Researcher: The target is dihydrofolate reductase, a folate-pathway enzyme, from the Bacteroidota/Chlorobiota group. Its site combines a lysine-rich helix with loops bearing I26, F42, D57 and E61.

The target sequence is MVKEKLKRIIISAVSANGVIGSNNKIPWHSKEELKHFKNTTFGHPVLMGRKTFQSLDNVLEGRLNIVISARKITDKNVLTFSSVGKAYQYLRKNKYEKVYICGGGRIYRNTVRHAEEMIISWMNFNTQGNIYFPKINKAKWKIINEEQFKDFVVKYYLRI

The starting nanobody is QVQLQESGGGLVQPGGSLRLSCAASGSIDDDNIMGWYRQDPGKGRELVALIITNGRAAYAGSVKGRFTISRDNAKNTVYLEMSSLKPEDTAVYYCNALDPLSRWSDINFWGQGTQVTVSS

Folding the sequences together gives this model.
């Protein structure tokens, strides 16, 4: 087995009551959070589920787009894998140093047990929605940095 | 409304160099992505290089090490330094600006293109 150097980083924006989505869309808008997301992920692989990818108007430019789907997506700027494990294997073989895991809810649930880091924007408001971020086991995660914004705080988590 | 003005294209011998410039005018977000795509006749546009306002850049593999993208944020201007040019770099080069609309959506603005021809 090749020695692993790949850092798997969950990135998400979550309402105060844990919501990440409503009917496959993010149910709020924050320009500063958009800037944070873009600046953090630019130049790195991003990994998402099929439903999240289908909600994009276009691929996330300047980033290698990886989609978890049973069906192949026929865009030359997108790599499709049937599982996160296969995506990780590809990224390790091709010597990528990090991947940002961008959702949705099923992808977060499937990856939270394996990710080394999380970068979570905690919005300062509640919202209604039907898709939630997985509960964070505080025994397994340490906050190592925080960055305060007007409408949210970004918390940087490291796996213990 | 964003307008992109390209300059710097032309005819050059293999191994030569060119510098492309693209100035953005109008209302564009301070945290934009700018850069360059290129297009051969009958094909889709292909990424060349993109750069964000903090200076981090992304390059297509075919140009990495030969092309350098940079930007002047005060002028909303992006530059592409092209060196070691090859005949296969011949294309129309389009300036692109991406203005974020949401986490999953950008507004794309395109210049009219500038021809780069590398003639052996």
């Amino acid at each position: 087995m090749v020695k692993e150097k790949l850092k798997r980083i969950i990135i998400s924006a979550v309402s105060a009551n844990g919501v990440i989505g409503s009917n496959n869309k993010i149910p709020w808008h924050s320009k500063e959070e958009l800037k944070h997301f873009k600046n953090t992920t630019f130049g790195h692989p991003v990994l998402m589920g099929r439903k999240t990818f289908q909600s994009l108007d276009n691929v996330l430019e300047g980033r290698l787009n990886i989609v978890i789907s049973a069906r192949k997506i026929t865009d030359k700027n997108v790599l499709t894998f049937s599982s996160v494990g296969k995506a990780y294997q590809y990224l390790r073989k091709n010597k990528y140093e990090k991947v940002y895991i961008c959702g949705g809810g099923r992808i977060y649930r499937n990856t939270v047990r394996h990710a080394e880091e999380m970068i979570i924007s905690w919005m300062n408001f509640n919202t209604q929605g039907n898709i939630y971020f997985p509960k964070i086991n505080k025994a397994k995660w340490k906050i190592i940095n925080e960055e305060q914004f007007k409408d949210f705080v970004v918390k940087y988590y490291l796996r213990i | 409304q964003v307008q992109l003005q390209e300059s710097g294209g032309g005819l050059v011998q293999p191994g030569g160099s060119l510098r492309l410039s693209c100035a953005a005018s109008g209302s564009i977000d301070d945290d934009n992505i700018m850069g360059w795509y290129r297009q051969d006749p009958g094909k889709g546009r292909e990424l060349v290089a993109l750069i964000i306002t903090n200076g981090r850049a992304a390059y297509a593999g075919s140009v990495k090490g030969r092309f350098t993208i940079s930007r002047d944020n005060a002028k909303n201007t992006v530059y592409l330094e092209m060196s070691s040019l090859k005949p296969e770099d011949t294309a129309v080069y389009y300036c692109n600006a991406l203005d974020p609309l949401s986490r999953w959506s950008d507004i794309n603005f395109w210049g009219q293109g500038t021809q780069v021809t590398v003639s052996s």

Modeller: Numbering runs sequentially along each chain, without an antibody scheme. The structures and changes in binding are all computed, with no measurement to confirm them.

Researcher: How do W104Y and D106T, in the binder's CDR3, affect complex formation?

Modeller: It is predicted to be strongly favoured. W104 lies against target I26, F37, T52, L56 and L60. Tyrosine keeps I26 and L56, adds K25 and S55, and hydrogen-bonds to I26's backbone. T106 grazes target N58 and E61, where aspartate had no steady partner. The new bond or the removal of a charge near acidic residues may help. This mutant becomes the baseline.

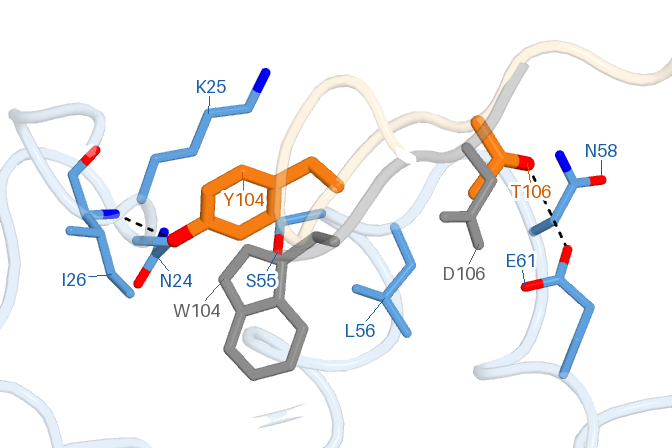
W104Y and D106T near target I26, S55 and N58, with old side chains gray, new ones orange and target residues blue. These views use one predicted model apiece and draw its polar contacts as dashes; some don't hold up in repeat predictions, and the text doesn't count them.

Researcher: Explain what L98F and P100S, also in CDR3, do.

Modeller: They impair predicted binding. Phenylalanine rests on target E61 as leucine does, while serine loses proline's faint touch on target K38. Binder A58 also leaves target G62. Losing proline may loosen the loop. The baseline stays.

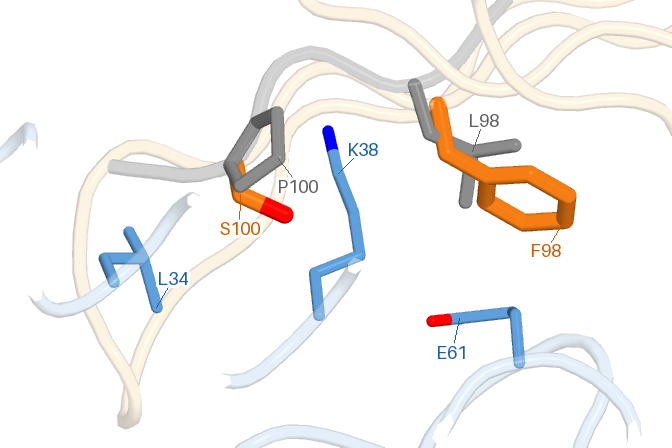
L98F and P100S with target L34, K38 and E61.

Researcher: Would N54Y and R56D in CDR2 bind any differently?

Modeller: Yes, far more weakly by prediction, with no reliable pose. N54 only brushes target N39, but R56 hydrogen-bonds to the backbone of target N39 and F42. Aspartate is shorter and cannot donate such bonds, which may contribute.

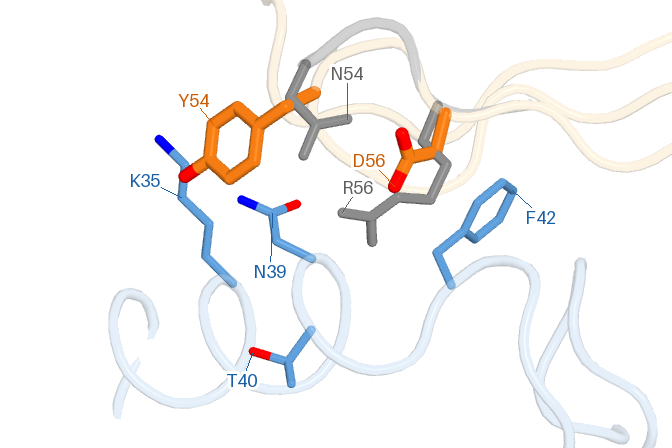
N54Y and R56D laid onto the earlier pose, near target N39 and F42.

Researcher: Is binding enhanced by S102R and Y104L in CDR3?

Modeller: No, it is predicted to be greatly diminished. Either residue at 102 merely skims target L34. Leucine retains only target L56, losing tyrosine's other packing and its bonds to I26 and D57, the likelier cause.

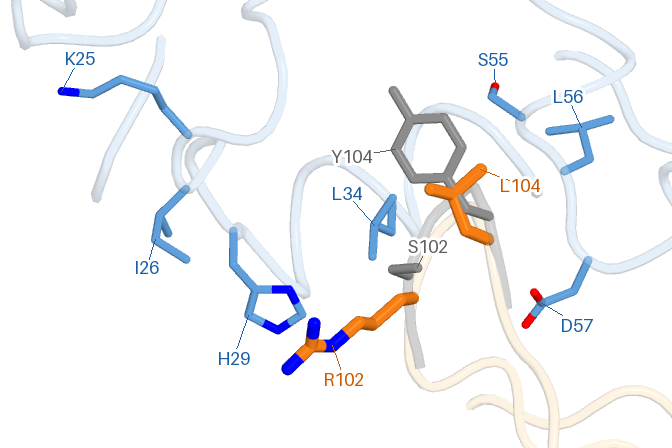
S102R and Y104L with target I26, L34, L56 and D57.

Researcher: What happens to the complex with I52V in CDR2 and S102H?

Modeller: Its formation is predicted to be strongly disfavoured, and the placement is uncertain. I52 sits against target K38, N39 and F42, so the smaller valine may underfill that patch, though histidine could also be responsible.

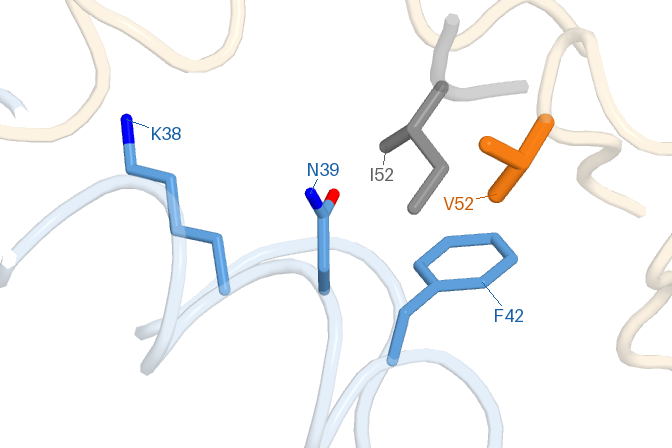
I52V beside target K38, N39 and F42.

Researcher: What do D29E in CDR1 and Y104I do?

Modeller: They severely impair modelled binding. Glutamate preserves the salt bridge to target K31. Isoleucine hardly reaches target S55 and D57, and binder S105 loses its bond to D57. An aliphatic side chain again seems a poor substitute for tyrosine.

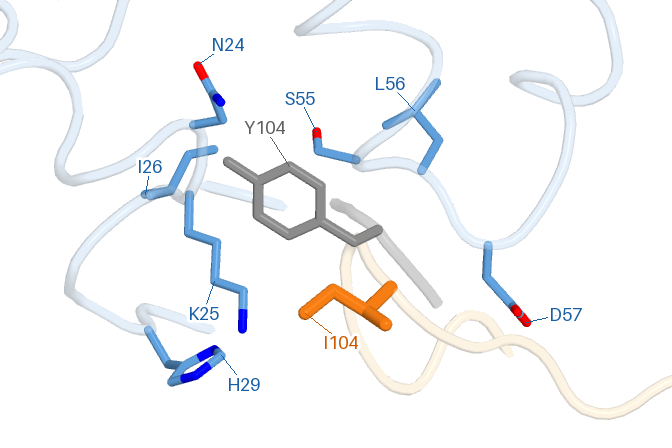
Y104I near target I26, S55 and D57.

Researcher: Would S102D and R103H in CDR3 change binding?

Modeller: Yes, it should be weaker in the model. Histidine keeps arginine's packing on target I26 and F37, adds L34 and hydrogen-bonds to E33. Aspartate only brushes target H29 and L34, while binder R56 loses its bond to target F42. The contacts don't clearly explain the decline.

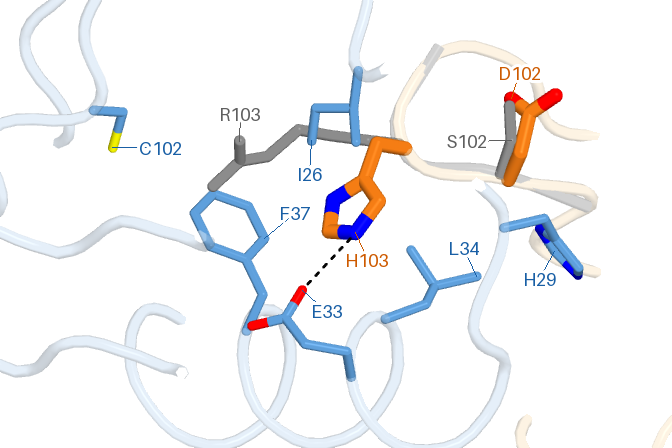
S102D and R103H with target I26, E33, L34 and F37.

Researcher: Do I51P in CDR2 and S105T in CDR3 enhance binding?

Modeller: No, predicted binding falls sharply, without a dependable pose. I51 scarcely meets target F42, but proline may distort the binder's strand. Threonine's extra methyl might also disturb the bond serine makes to target D57.

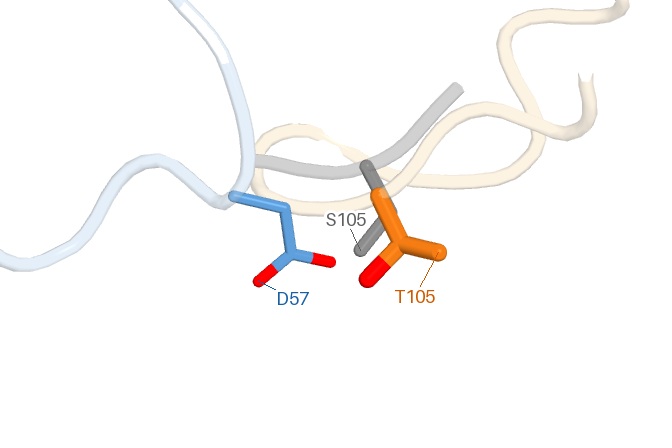
S105T laid onto the earlier pose, beside target D57.

Researcher: How does complex formation respond to R103Y and S105R?

Modeller: It is predicted to be favoured. Tyrosine keeps target I26, trades F37 for L34 and hydrogen-bonds to E33. R105 replaces serine's hydrogen bond to target D57 with a salt bridge and packing. Both plausibly suit their neighbours, although binder Y104 stops packing on target I26. This is the new baseline.

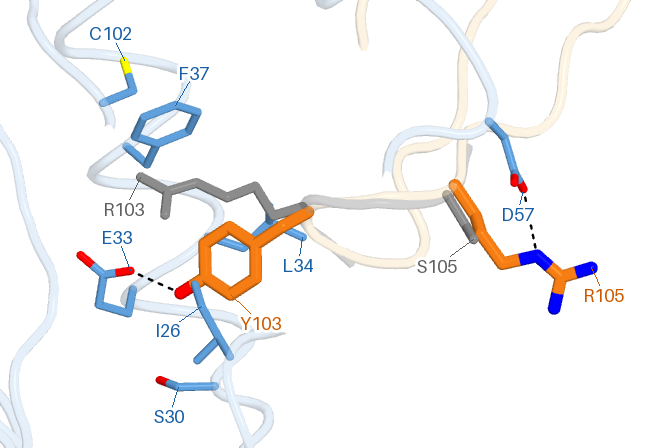
R103Y and S105R with target I26, E33, L34 and D57.

Researcher: Explain the effect of L50K in CDR2 and L101R in CDR3.

Modeller: They greatly impair predicted binding, leaving no trustworthy pose. L50 lies against target E61, and L101 grazes target H29 and L34. Lysine might seem to suit E61, but both mutations put charge where a hydrophobic side chain may be needed.

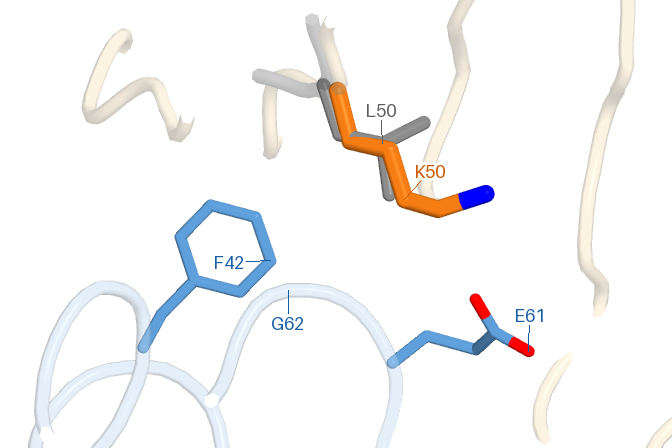
L50K near target F42, E61 and G62.

Researcher: Would D30E in CDR1 and I52T make a difference?

Modeller: Yes, binding is expected to be much weaker, and no convincing pose emerges. D30 has no steady partner here, whereas I52 contacts target N39 and F42. Threonine, like valine, may offer too little hydrophobic bulk.

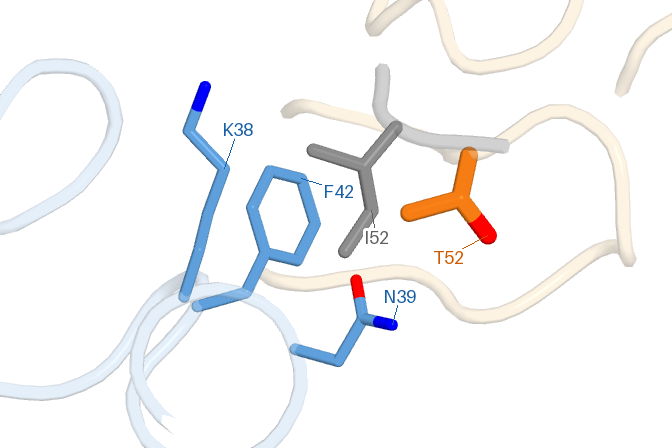
I52T beside target K38, N39 and F42.

Researcher: Is binding enhanced by R56K and Y103R?

Modeller: No, it is predicted to be diminished. Lysine keeps the bond to target N39's backbone but loses those to T40 and F42, plus the F42 packing. R103 forms a salt bridge with target E33, while binder P100 leaves target K38. That bridge apparently cannot offset the losses.

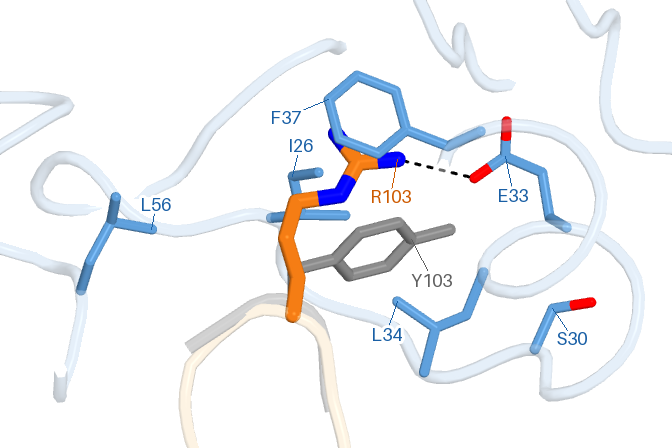
Y103R with target I26, E33, L34 and F37.

Researcher: What do P100F and Y104W mean for complex formation?

Modeller: It is predicted to be strongly disfavoured. Phenylalanine keeps proline's contact with target K38 and adds L34. Tryptophan packs well but loses the bond to target I26's backbone, suggesting that tyrosine's hydroxyl matters, though F100 may share the blame.

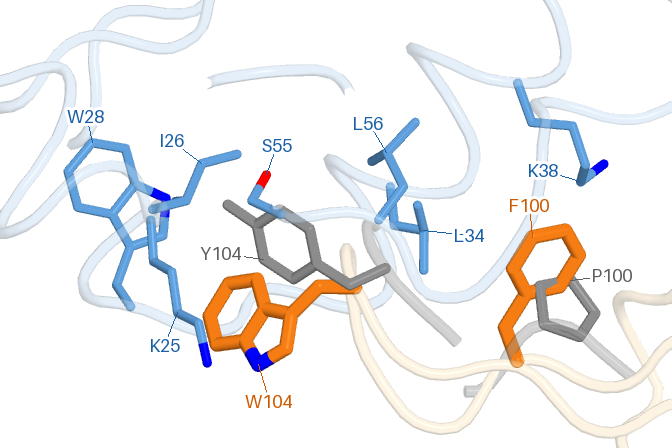
P100F and Y104W with target I26, L34, K38 and S55.

Researcher: What do D29G and L50F do to binding?

Modeller: They badly impair it in the prediction, and the pose is unresolved. Glycine cannot make aspartate's salt bridge to target K31, and phenylalanine may be too bulky for leucine's place against target E61.

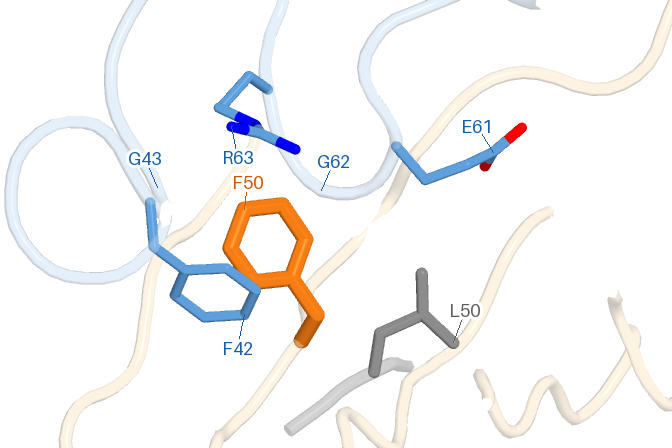
L50F near target F42, E61 and R63.

Researcher: Would R56K with P100E bind any differently?

Modeller: Yes, more strongly by prediction. Glutamate replaces proline's packing on target K38 with salt bridges to K38 and R63. Lysine keeps the N39 bond and F42 packing, though not arginine's other bonds. Binder Y37 gains a bond to target E61, while Y103 loses its bond to target E33 and Y104 its bond to D57. The new charge pairing probably drives the gain, though it isn't isolated. Both mutations are kept.

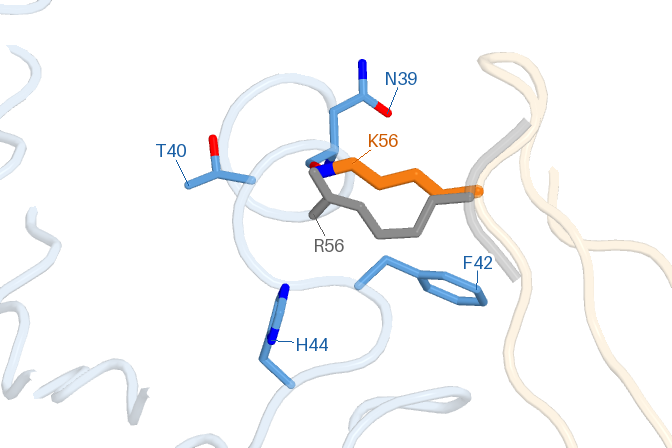
R56K beside target N39, T40 and F42.

Researcher: Which design is best overall?

Modeller: That one, carrying R56K, P100E, R103Y, W104Y, S105R and D106T. It has a confident modelled interface and is predicted to bind far better than the start.

Its sequence is QVQLQESGGGLVQPGGSLRLSCAASGSIDDDNIMGWYRQDPGKGRELVALIITNGKAAYAGSVKGRFTISRDNAKNTVYLEMSSLKPEDTAVYYCNALDELSYYRTINFWGQGTQVTVSS

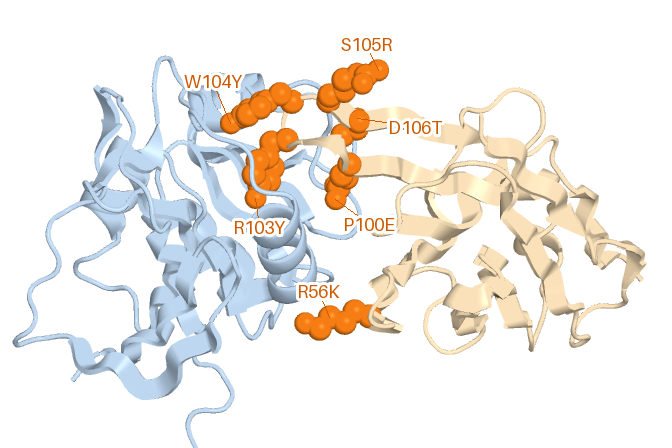
The final complex, with the target pale blue, the binder pale orange and side chains that differ from the start as orange spheres.

Researcher: What does this target want from a binder?

Modeller: With the caution that mutations came in pairs, the predictions favour acidic residues at binder positions 29, 30, 31 and 100, facing target K31, K38 and R63. They favour tyrosine at 103 against target I26, L34 and F37, and at 104 to bond with I26's backbone. Target D57 suits polar partners: R105 when introduced, and T106 in the final model. Around target F42 and E61, they favour hydrophobic I33, L50, I52 and L98, with Y37 bonding to E61 and a long basic donor at 56. They argue against shrinking 52, charge or extra bulk at 50, proline at 51, aspartate at 56, and replacing Y104 with leucine, isoleucine or tryptophan.